Side-chain swaps in a minibinder against riboflavin synthase

The target is riboflavin synthase from Bacillus subtilis.

Target sequence: MFTGIIEETGTIESMKKAGHAMALTIKCSKILEDVHLGDSIAVNGICLTVTDFTKNQFTVDVMPETVKATSLNDLTKGSKVNLERAMAANGRFGGHFVSGHVDGTAEITRIEEKSNAVYYDLKMDPSLTKTLVLKGSITVDGVSLTIFGLTEDTVTISLIPHTISETIFSEKTIGSKVNIECDMIGKYMYRFLHKANENKTQQTITKAFLSENGF

Starting binder: GPEEQAAFLDAAYARAQEVKDEKMAELQQVVDDIYEANASFYQEMAGKSRRSEEFRKEFEETSAYQAEKMKELAALLERIVLSQNIMENVKLQQ

Predicted complex (target, then binder):
């Protein structure tokens, strides 16, 4: 479980084939202070497991299909990535923040500075926007943000300069690909209503039935 | 008689519609409450160390609040679905 607050930006040191996976080595400092093998770290919002580390870098294994399906596909040596360590999961957390399971990608189609904020339009598959709500949450490259605008295929978010300077958004341009995780509330509601429609049962409506069910 | 059955079904449909509308409004309020709690968390914790006891405690409390609200959400969704099914089944009986 992640908060969607980025702790630091790391730099890609290498991306190499390692058996059936890609080994991604990331240079960083802050998140390594308490790192252990098997820890979960979100890299641009993707939950990945630490397989090796030193005092100034860590390595994760990534399946090739995950690389191709996410913004990891655009990374090269020297690329910056957003990093967040997982919060402790001891079975006492009942809520949902950021899972680290990317739902898809979006393309930045507009960047507009206004007063003390920068607005980004993110074009994505309508299958993603169905689960989103205006003023709800969306996670973009691991950054939890509020939705300011919503159309069938476009989400508008707003970032303050501090967030931009502390994340990879400082390097994003129009045409850049970003990872999207849709809000769990919207996904839950969508799945609930869809499953209920599939499992409908015909019911004869009688006075007894209505009374028993509080109508 | 047929007129009495038709009047009953019309009243049942109207009642189901009324319940559905009420529960939809309650659902919206629960969703707004969850998002407001999340926004308050980010505002209060801005700039604070995520390794601090204060940050961890607030994260745990916000997560627990969200979990309780998700239970309310599920109950409201069940009522909305039932109301909609009643409306649809009334139309089938007519």
């Amino acid at each position: 479980m992640f908060t969607g607050i980025i702790e630091e930006t790391g730099t890609i040191e290498s991306m190499k084939k390692a058996g059936h996976a890609m080994a991604l080595t990331i240079k960083c400092s802050k998140i390594l202070e308490d790192v252990h093998l098997g820890d979960s770290i979100a890299v641009n919002g993707i939950c990945l497991t630490v397989t090796d580390f030193t005092k100034n870098q860590f390595t994760v294994d990534v399946m090739p299909e995950t690389v191709k399906a996410t913004s990891l596909n655009d990374l090269t040596k020297g690329s910056k990535v957003n990093l967040e360590r997982a919060m402790a999961a001891n079975g006492r957390f009942g809520g949902h923040f950021v899972s680290g399971h990317v739902d898809g990608t979006a393309e930045i189609t507009r960047i507009e500075e206004k007063s003390n904020a920068v607005y980004y339009d993110l074009k994505m598959d309508p299958s993603l926007t169905k689960t989103l709500v205006l003023k709800g949450s969306i996670t973009v490259d691991g950054v939890s943000l509020t939705i300011f605008g919503l159309t069938e295929d476009t989400v508008t978010i707003s970032l303050i300069p501090h967030t931009i300077s502390e994340t990879i958004f400082s390097e994003k341009t129009i045409g850049s690909k970003v990872n999207i995780e849709c809000d769990m509330i919207g996904k839950y509601m969508y799945r609930f209503l869809h499953k209920a429609n599939e499992n409908k049962t015909q019911q004869t409506i009688t006075k007894a039935f209505l009374s028993e069910n509080g109508f | 008689g047929p007129e009495e059955q038709a009047a009953f079904l019309d009243a049942a449909y109207a009642r189901a519609q009324e319940v559905k509308d009420e529960k939809m409004a309650e659902l919206q309020q629960v969703v707004d409450d969850i998002y407001e709690a999340n926004a308050s968390f980010y505002q209060e914790m801005a700039g604070k160390s995520r390794r601090s006891e204060e940050f961890r405690k607030e994260f745990e409390e916000t997560s627990a609040y969200q979990a309780e609200k998700m239970k309310e959400l599920a109950a409201l969704l069940e009522r909305i679905v039932l109301s909609q099914n009643i409306m649809e089944n009334v139309k089938l009986q007519q």

All structures and binding changes here are computed predictions, unconfirmed by experiment.

How does N38Q/Y42R/R50S compare with the starting binder, the initial reference? Binder Asn38 has no steady partner, Tyr42 contacts target Thr3, Ile5, Phe97 and Ser144, and Arg50 forms salt bridges with target Glu7 and Glu84.

Result: The mutant outperforms the start in silico and becomes the reference, on which subsequent swaps are made. Gln38 hydrogen-bonds to target Ser137, Arg42 to the target's Ser144 backbone, and Ser50 to target Glu7. These bonds may outweigh the lost salt bridges, though no swap can be credited alone.

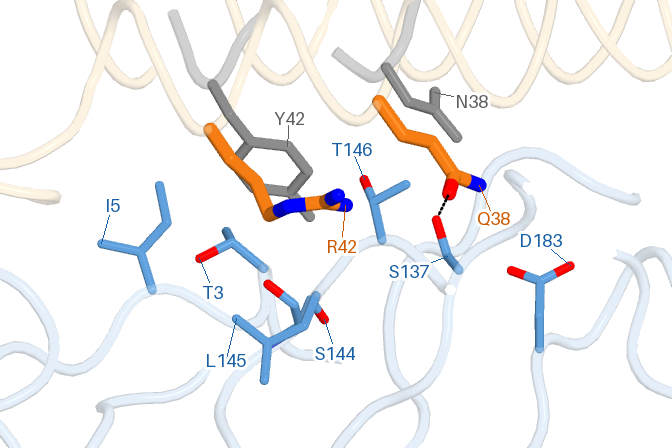
Y42R and N38Q near target Ser137 and Ser144, with old side chains gray, new ones orange and target residues blue. Throughout, dashed lines are the polar contacts of just the one model drawn; the text follows the consensus of the predictions, so the two can differ.

What does V31L/E88D do? Binder Val31, in helix 1, touches target Met189, while Glu88, in helix 2, pairs with target Lys200.

Result: Computed binding holds level, and the reference stays. Both contacts survive, probably because each swap preserves the side chain's chemistry.

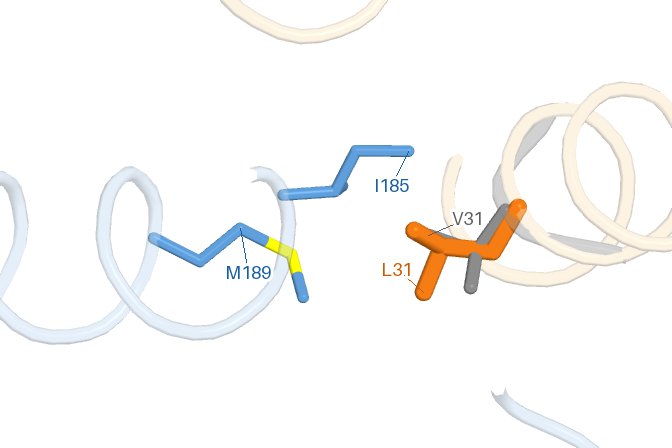
V31L beside target Ile185 and Met189.

How does A39M/R51L/L77F fare? Binder Ala39 grazes target Thr146, loop residue Arg51 bonds to target Asp34 and Ala86, and Leu77 rests against target Tyr188, Met189, Phe192 and Leu193.

Result: Computed binding goes down. Leu51 loses the Asp34 salt bridge and Ala86 backbone bond, Phe77 loses target Leu193, and Met39 adds nothing. The missing polar bonds are a plausible cause.

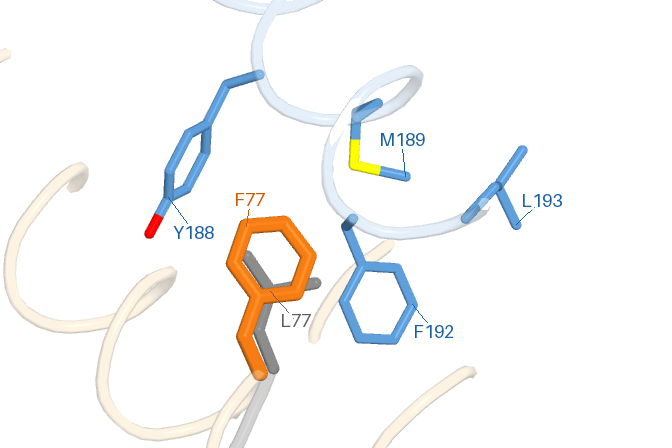
L77F among target Tyr188, Met189, Phe192 and Leu193.

What follows from M45Y/Q66N? Binder Met45 skims target Ile5, and Gln66 hydrogen-bonds to the backbone of target Gly94 and His96.

Result: The modelled interaction is about the same, so the reference stands. Tyr45 remains peripheral, and the shorter Asn66 loses the backbone bonds. The contacts do not explain why this costs so little.

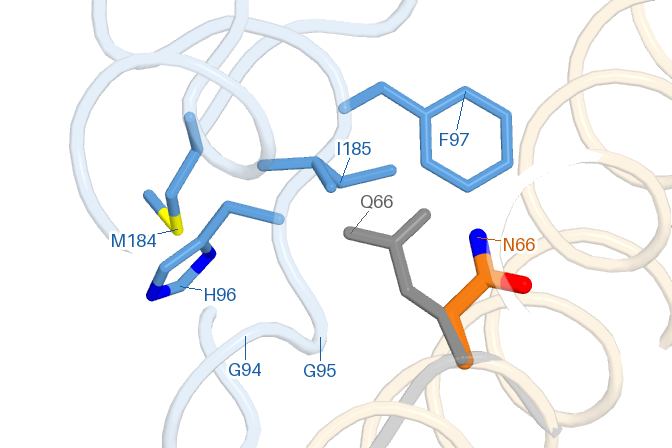
Q66N near target Gly94, His96 and Phe97.

What happens with Y35N/S63P/Q93N? Binder Tyr35 covers target Val133, Gly136, Ser137 and Ile185 and hydrogen-bonds to Asp183. Binder Ser63 and Gln93 bond to the target backbone at Gly95 and Ile205, respectively.

Result: This mutant is expected to be a weaker binder. All those hydrogen bonds vanish, and Asn35 reaches only target Gly136. Lost aromatic packing may contribute, as may proline's tendency to disrupt a helix.

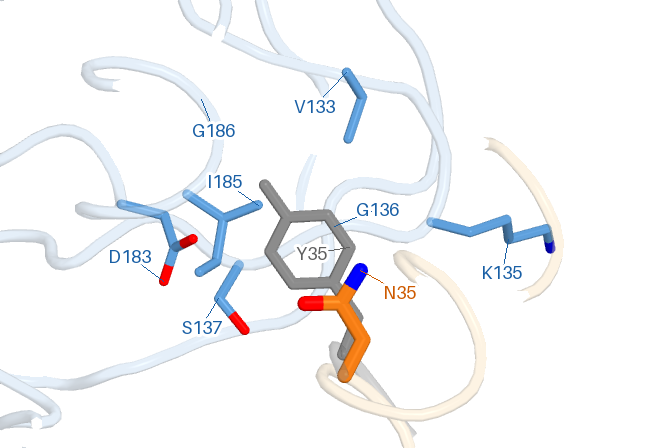
Y35N near target Val133, Gly136 and Asp183.

How does F41L/Q66E compare? Binder Phe41 lies against target Thr3, Ile5 and Phe97, while Gln66 bonds to target Gly94 and His96.

Result: It underperforms the reference in silico. Leu41 has no steady contact, and Glu66 simply touches target Gly95. Leucine may be too small here, and glutamate cannot donate hydrogen bonds as glutamine's amide does.

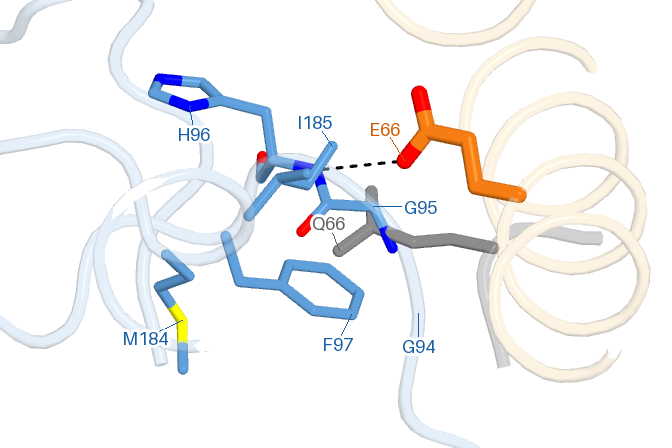
Q66E beside target Gly94, Gly95 and His96.

What is the effect of A39R/E78R? Binder Ala39, in helix 1, only brushes target Thr146, and Glu78, in helix 2, leans on target Phe192.

Result: Computed binding goes up, and this mutant becomes the reference. Arg39 lies against target Thr146 and hydrogen-bonds to the Lys135 backbone, while Arg78 keeps target Phe192. Arginine's reach at position 39 is a likely reason, although the charge reversal at 78 could also contribute.

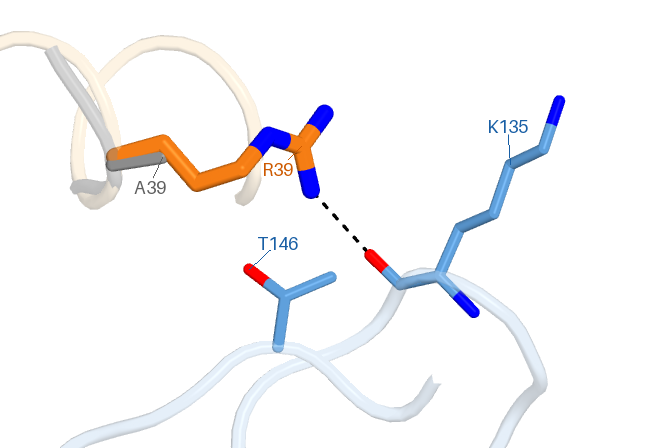
A39R with target Lys135 and Thr146.

Where does E60K/L73F leave the design? Binder Glu60 forms a salt bridge with target Arg92, and Leu73 sits against target Tyr188 and Met189.

Result: The modelled interaction gets weaker. Lys60 has no steady partner, and although Phe73 adds target Ile185, binder Val31 loses target Met189. Placing a positive charge near arginine probably hurts, and the larger ring may disturb its neighbours.

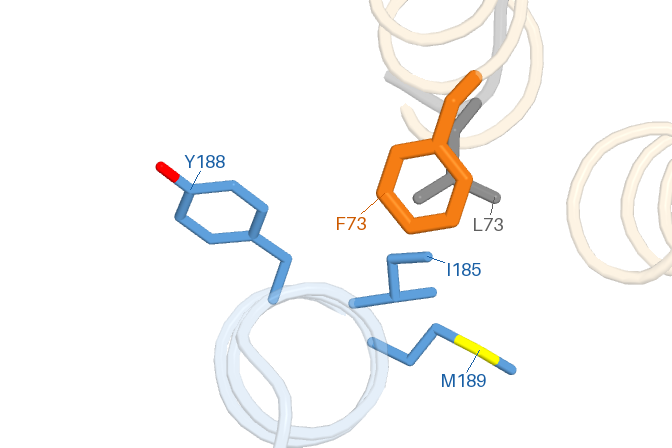
L73F against target Ile185, Tyr188 and Met189.

What does S63Y/L77R/I86L do in helix 2? Binder Ser63 hydrogen-bonds to target Asn90 and Gly95, Leu77 touches target Tyr188, Met189 and Phe192, and Ile86 meets target Ile205, Phe209, Leu210 and Phe215.

Result: Computed binding goes down sharply. Tyr63 trades its bonds for contact with target Met1, His96 and Phe97, and binder Gln66 loses its backbone partners. Arg77 keeps only target Phe192, and Leu86 loses target Phe209. Bulk beside the target's glycine-rich loop and charge on a hydrophobic patch are both plausible causes.

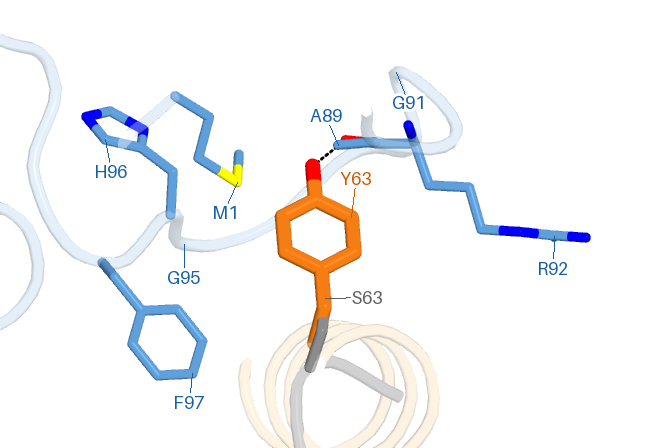
S63Y near target Met1, Gly95, His96 and Phe97.

What about L73A/S83A? Binder Leu73 contacts target Tyr188 and Met189, and Ser83 touches target Phe215.

Result: A weaker binder is expected. Ala83 keeps its contact while Ala73 has no steady one, which suggests that lost hydrophobic packing at position 73 is the cost.

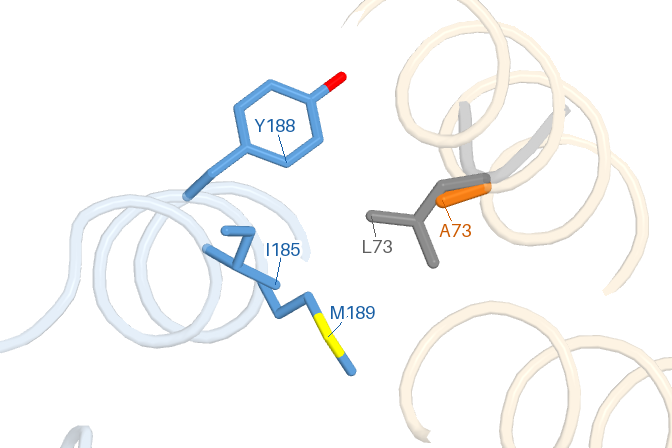
L73A facing target Tyr188 and Met189.

How does R39Y/Q66D fare? Both original binder residues hydrogen-bond to the target backbone, Arg39 at Lys135 and Gln66 at Gly94 and His96.

Result: In silico, the mutant underperforms. Both new side chains make only glancing contact, and binder Gln38 and Arg42 lose their existing hydrogen bonds. Since Asn66 is tolerated without its backbone bonds, the negative charge or the loss of Arg39 seems a likelier cause than shortening alone.

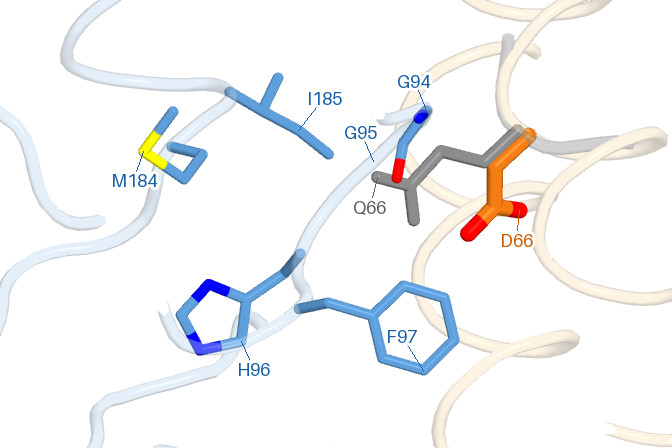
Q66D near target Gly95, His96 and Phe97.

What comes of A12I/F41D/F55M? Binder Ala12 grazes target Ile205 and Leu210. Binder Phe41 and Phe55 share target Thr3 and Ile5, also reaching target Phe97 and Met87, respectively.

Result: The modelled interaction gets much weaker. Ile12 settles against target Leu210, but Asp41 retains only target Phe97 and Met55 only target Met87. Removing both rings from the target's N-terminal segment probably drives the drop.

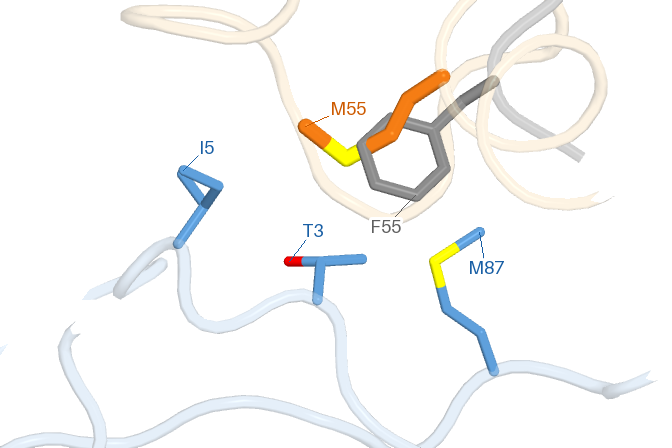
F55M beside target Thr3, Ile5 and Met87.

How does F8L/F59L compare? Binder Phe8 contacts target Ile205, Thr206, Lys207 and Leu210, and Phe59 contacts target Thr3, Met87 and Phe97.

Result: The mutant roughly matches the reference in silico and is not carried forward. Leu8 gives up target Ile205, which binder Leu9 picks up, and Leu59 keeps its partners and adds target Met1. Leucine appears to supply enough hydrophobic surface at these sites.

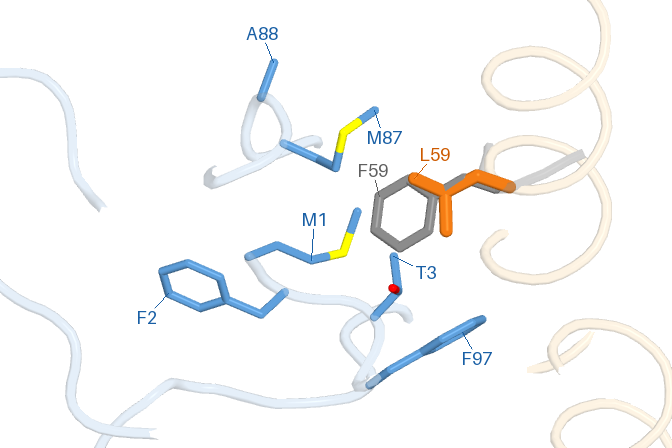
F59L among target Met1, Thr3, Met87 and Phe97.

What happens with Q38R/L77A? Binder Gln38 hydrogen-bonds to target Ser137 and Asp183, and Leu77 touches target Tyr188, Met189 and Phe192.

Result: Computed binding is essentially unchanged, and the reference stays. Arg38 forms a salt bridge with target Asp183 and touches Phe97, while Ala77 keeps only target Phe192. A gain may offset a loss, or neither swap may matter much.

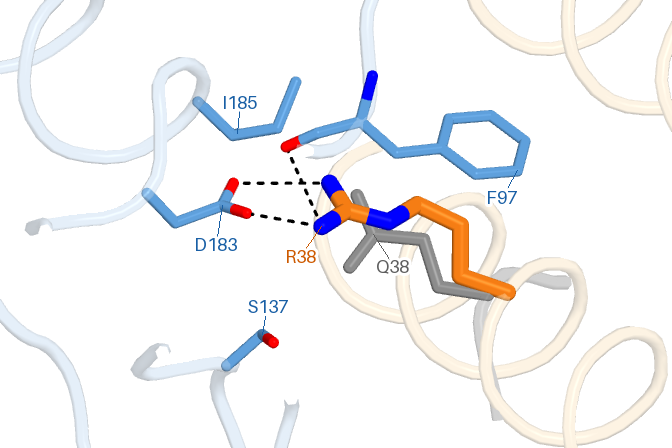
Q38R near target Phe97, Ser137 and Asp183.

What is the effect of S50D/A67V? Binder Ser50, in the loop, hydrogen-bonds to target Glu7, and Ala67 touches target Arg92.

Result: The mutant is expected to be a weaker binder. Asp50 gains a salt bridge with target Arg85 but sits near the negative Glu7. Val67 shifts to target Gly94, and binder Ser63 loses its bond to target Asn90. Repulsion, crowding or both may be responsible.

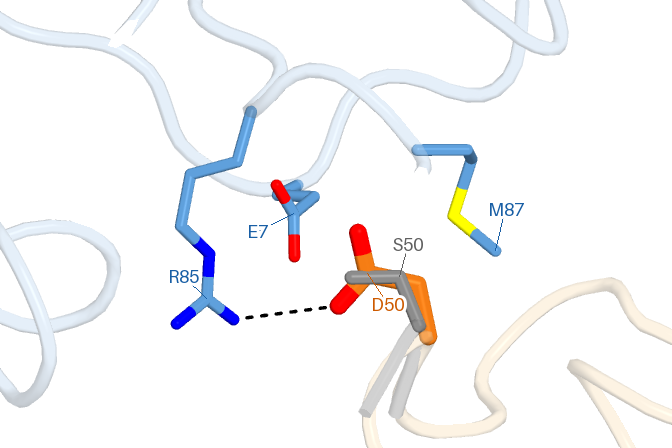
S50D near target Glu7, Arg85 and Met87.

The best design overall carries N38Q/A39R/Y42R/R50S/E78R. It far outperforms the start in silico, and its interface is predicted with confidence.

Final binder: GPEEQAAFLDAAYARAQEVKDEKMAELQQVVDDIYEAQRSFRQEMAGKSSRSEEFRKEFEETSAYQAEKMKELAALLRRIVLSQNIMENVKLQQ

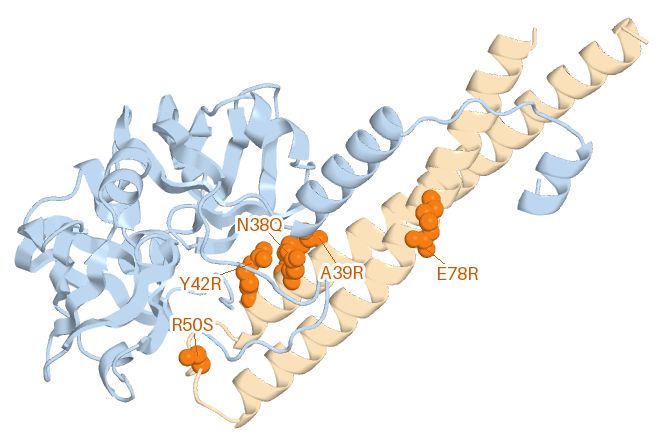
The final complex, with the target pale blue, the binder pale orange and side chains that differ from the start as orange spheres.

For this target, the predictions favor long hydrogen-bonding side chains at binder positions 38, 39 and 42, facing target Ser137, Asp183, Lys135 and Ser144, with Tyr35 alongside. They favor aromatic rings at binder positions 41 and 55 over target Thr3 and Ile5, and leucine at 73 against target Tyr188 and Met189. Leucine seems sufficient at binder positions 8 and 59. They also favor a small serine at 63, and binder Arg51 and Glu60 opposite target Asp34 and Arg92.

The predictions disfavor acidic side chains at binder positions 41, 50 and 66, proline or tyrosine at 63, and arginine or phenylalanine at 77. Because every mutant combines swaps, each of these single-position preferences remains an inference.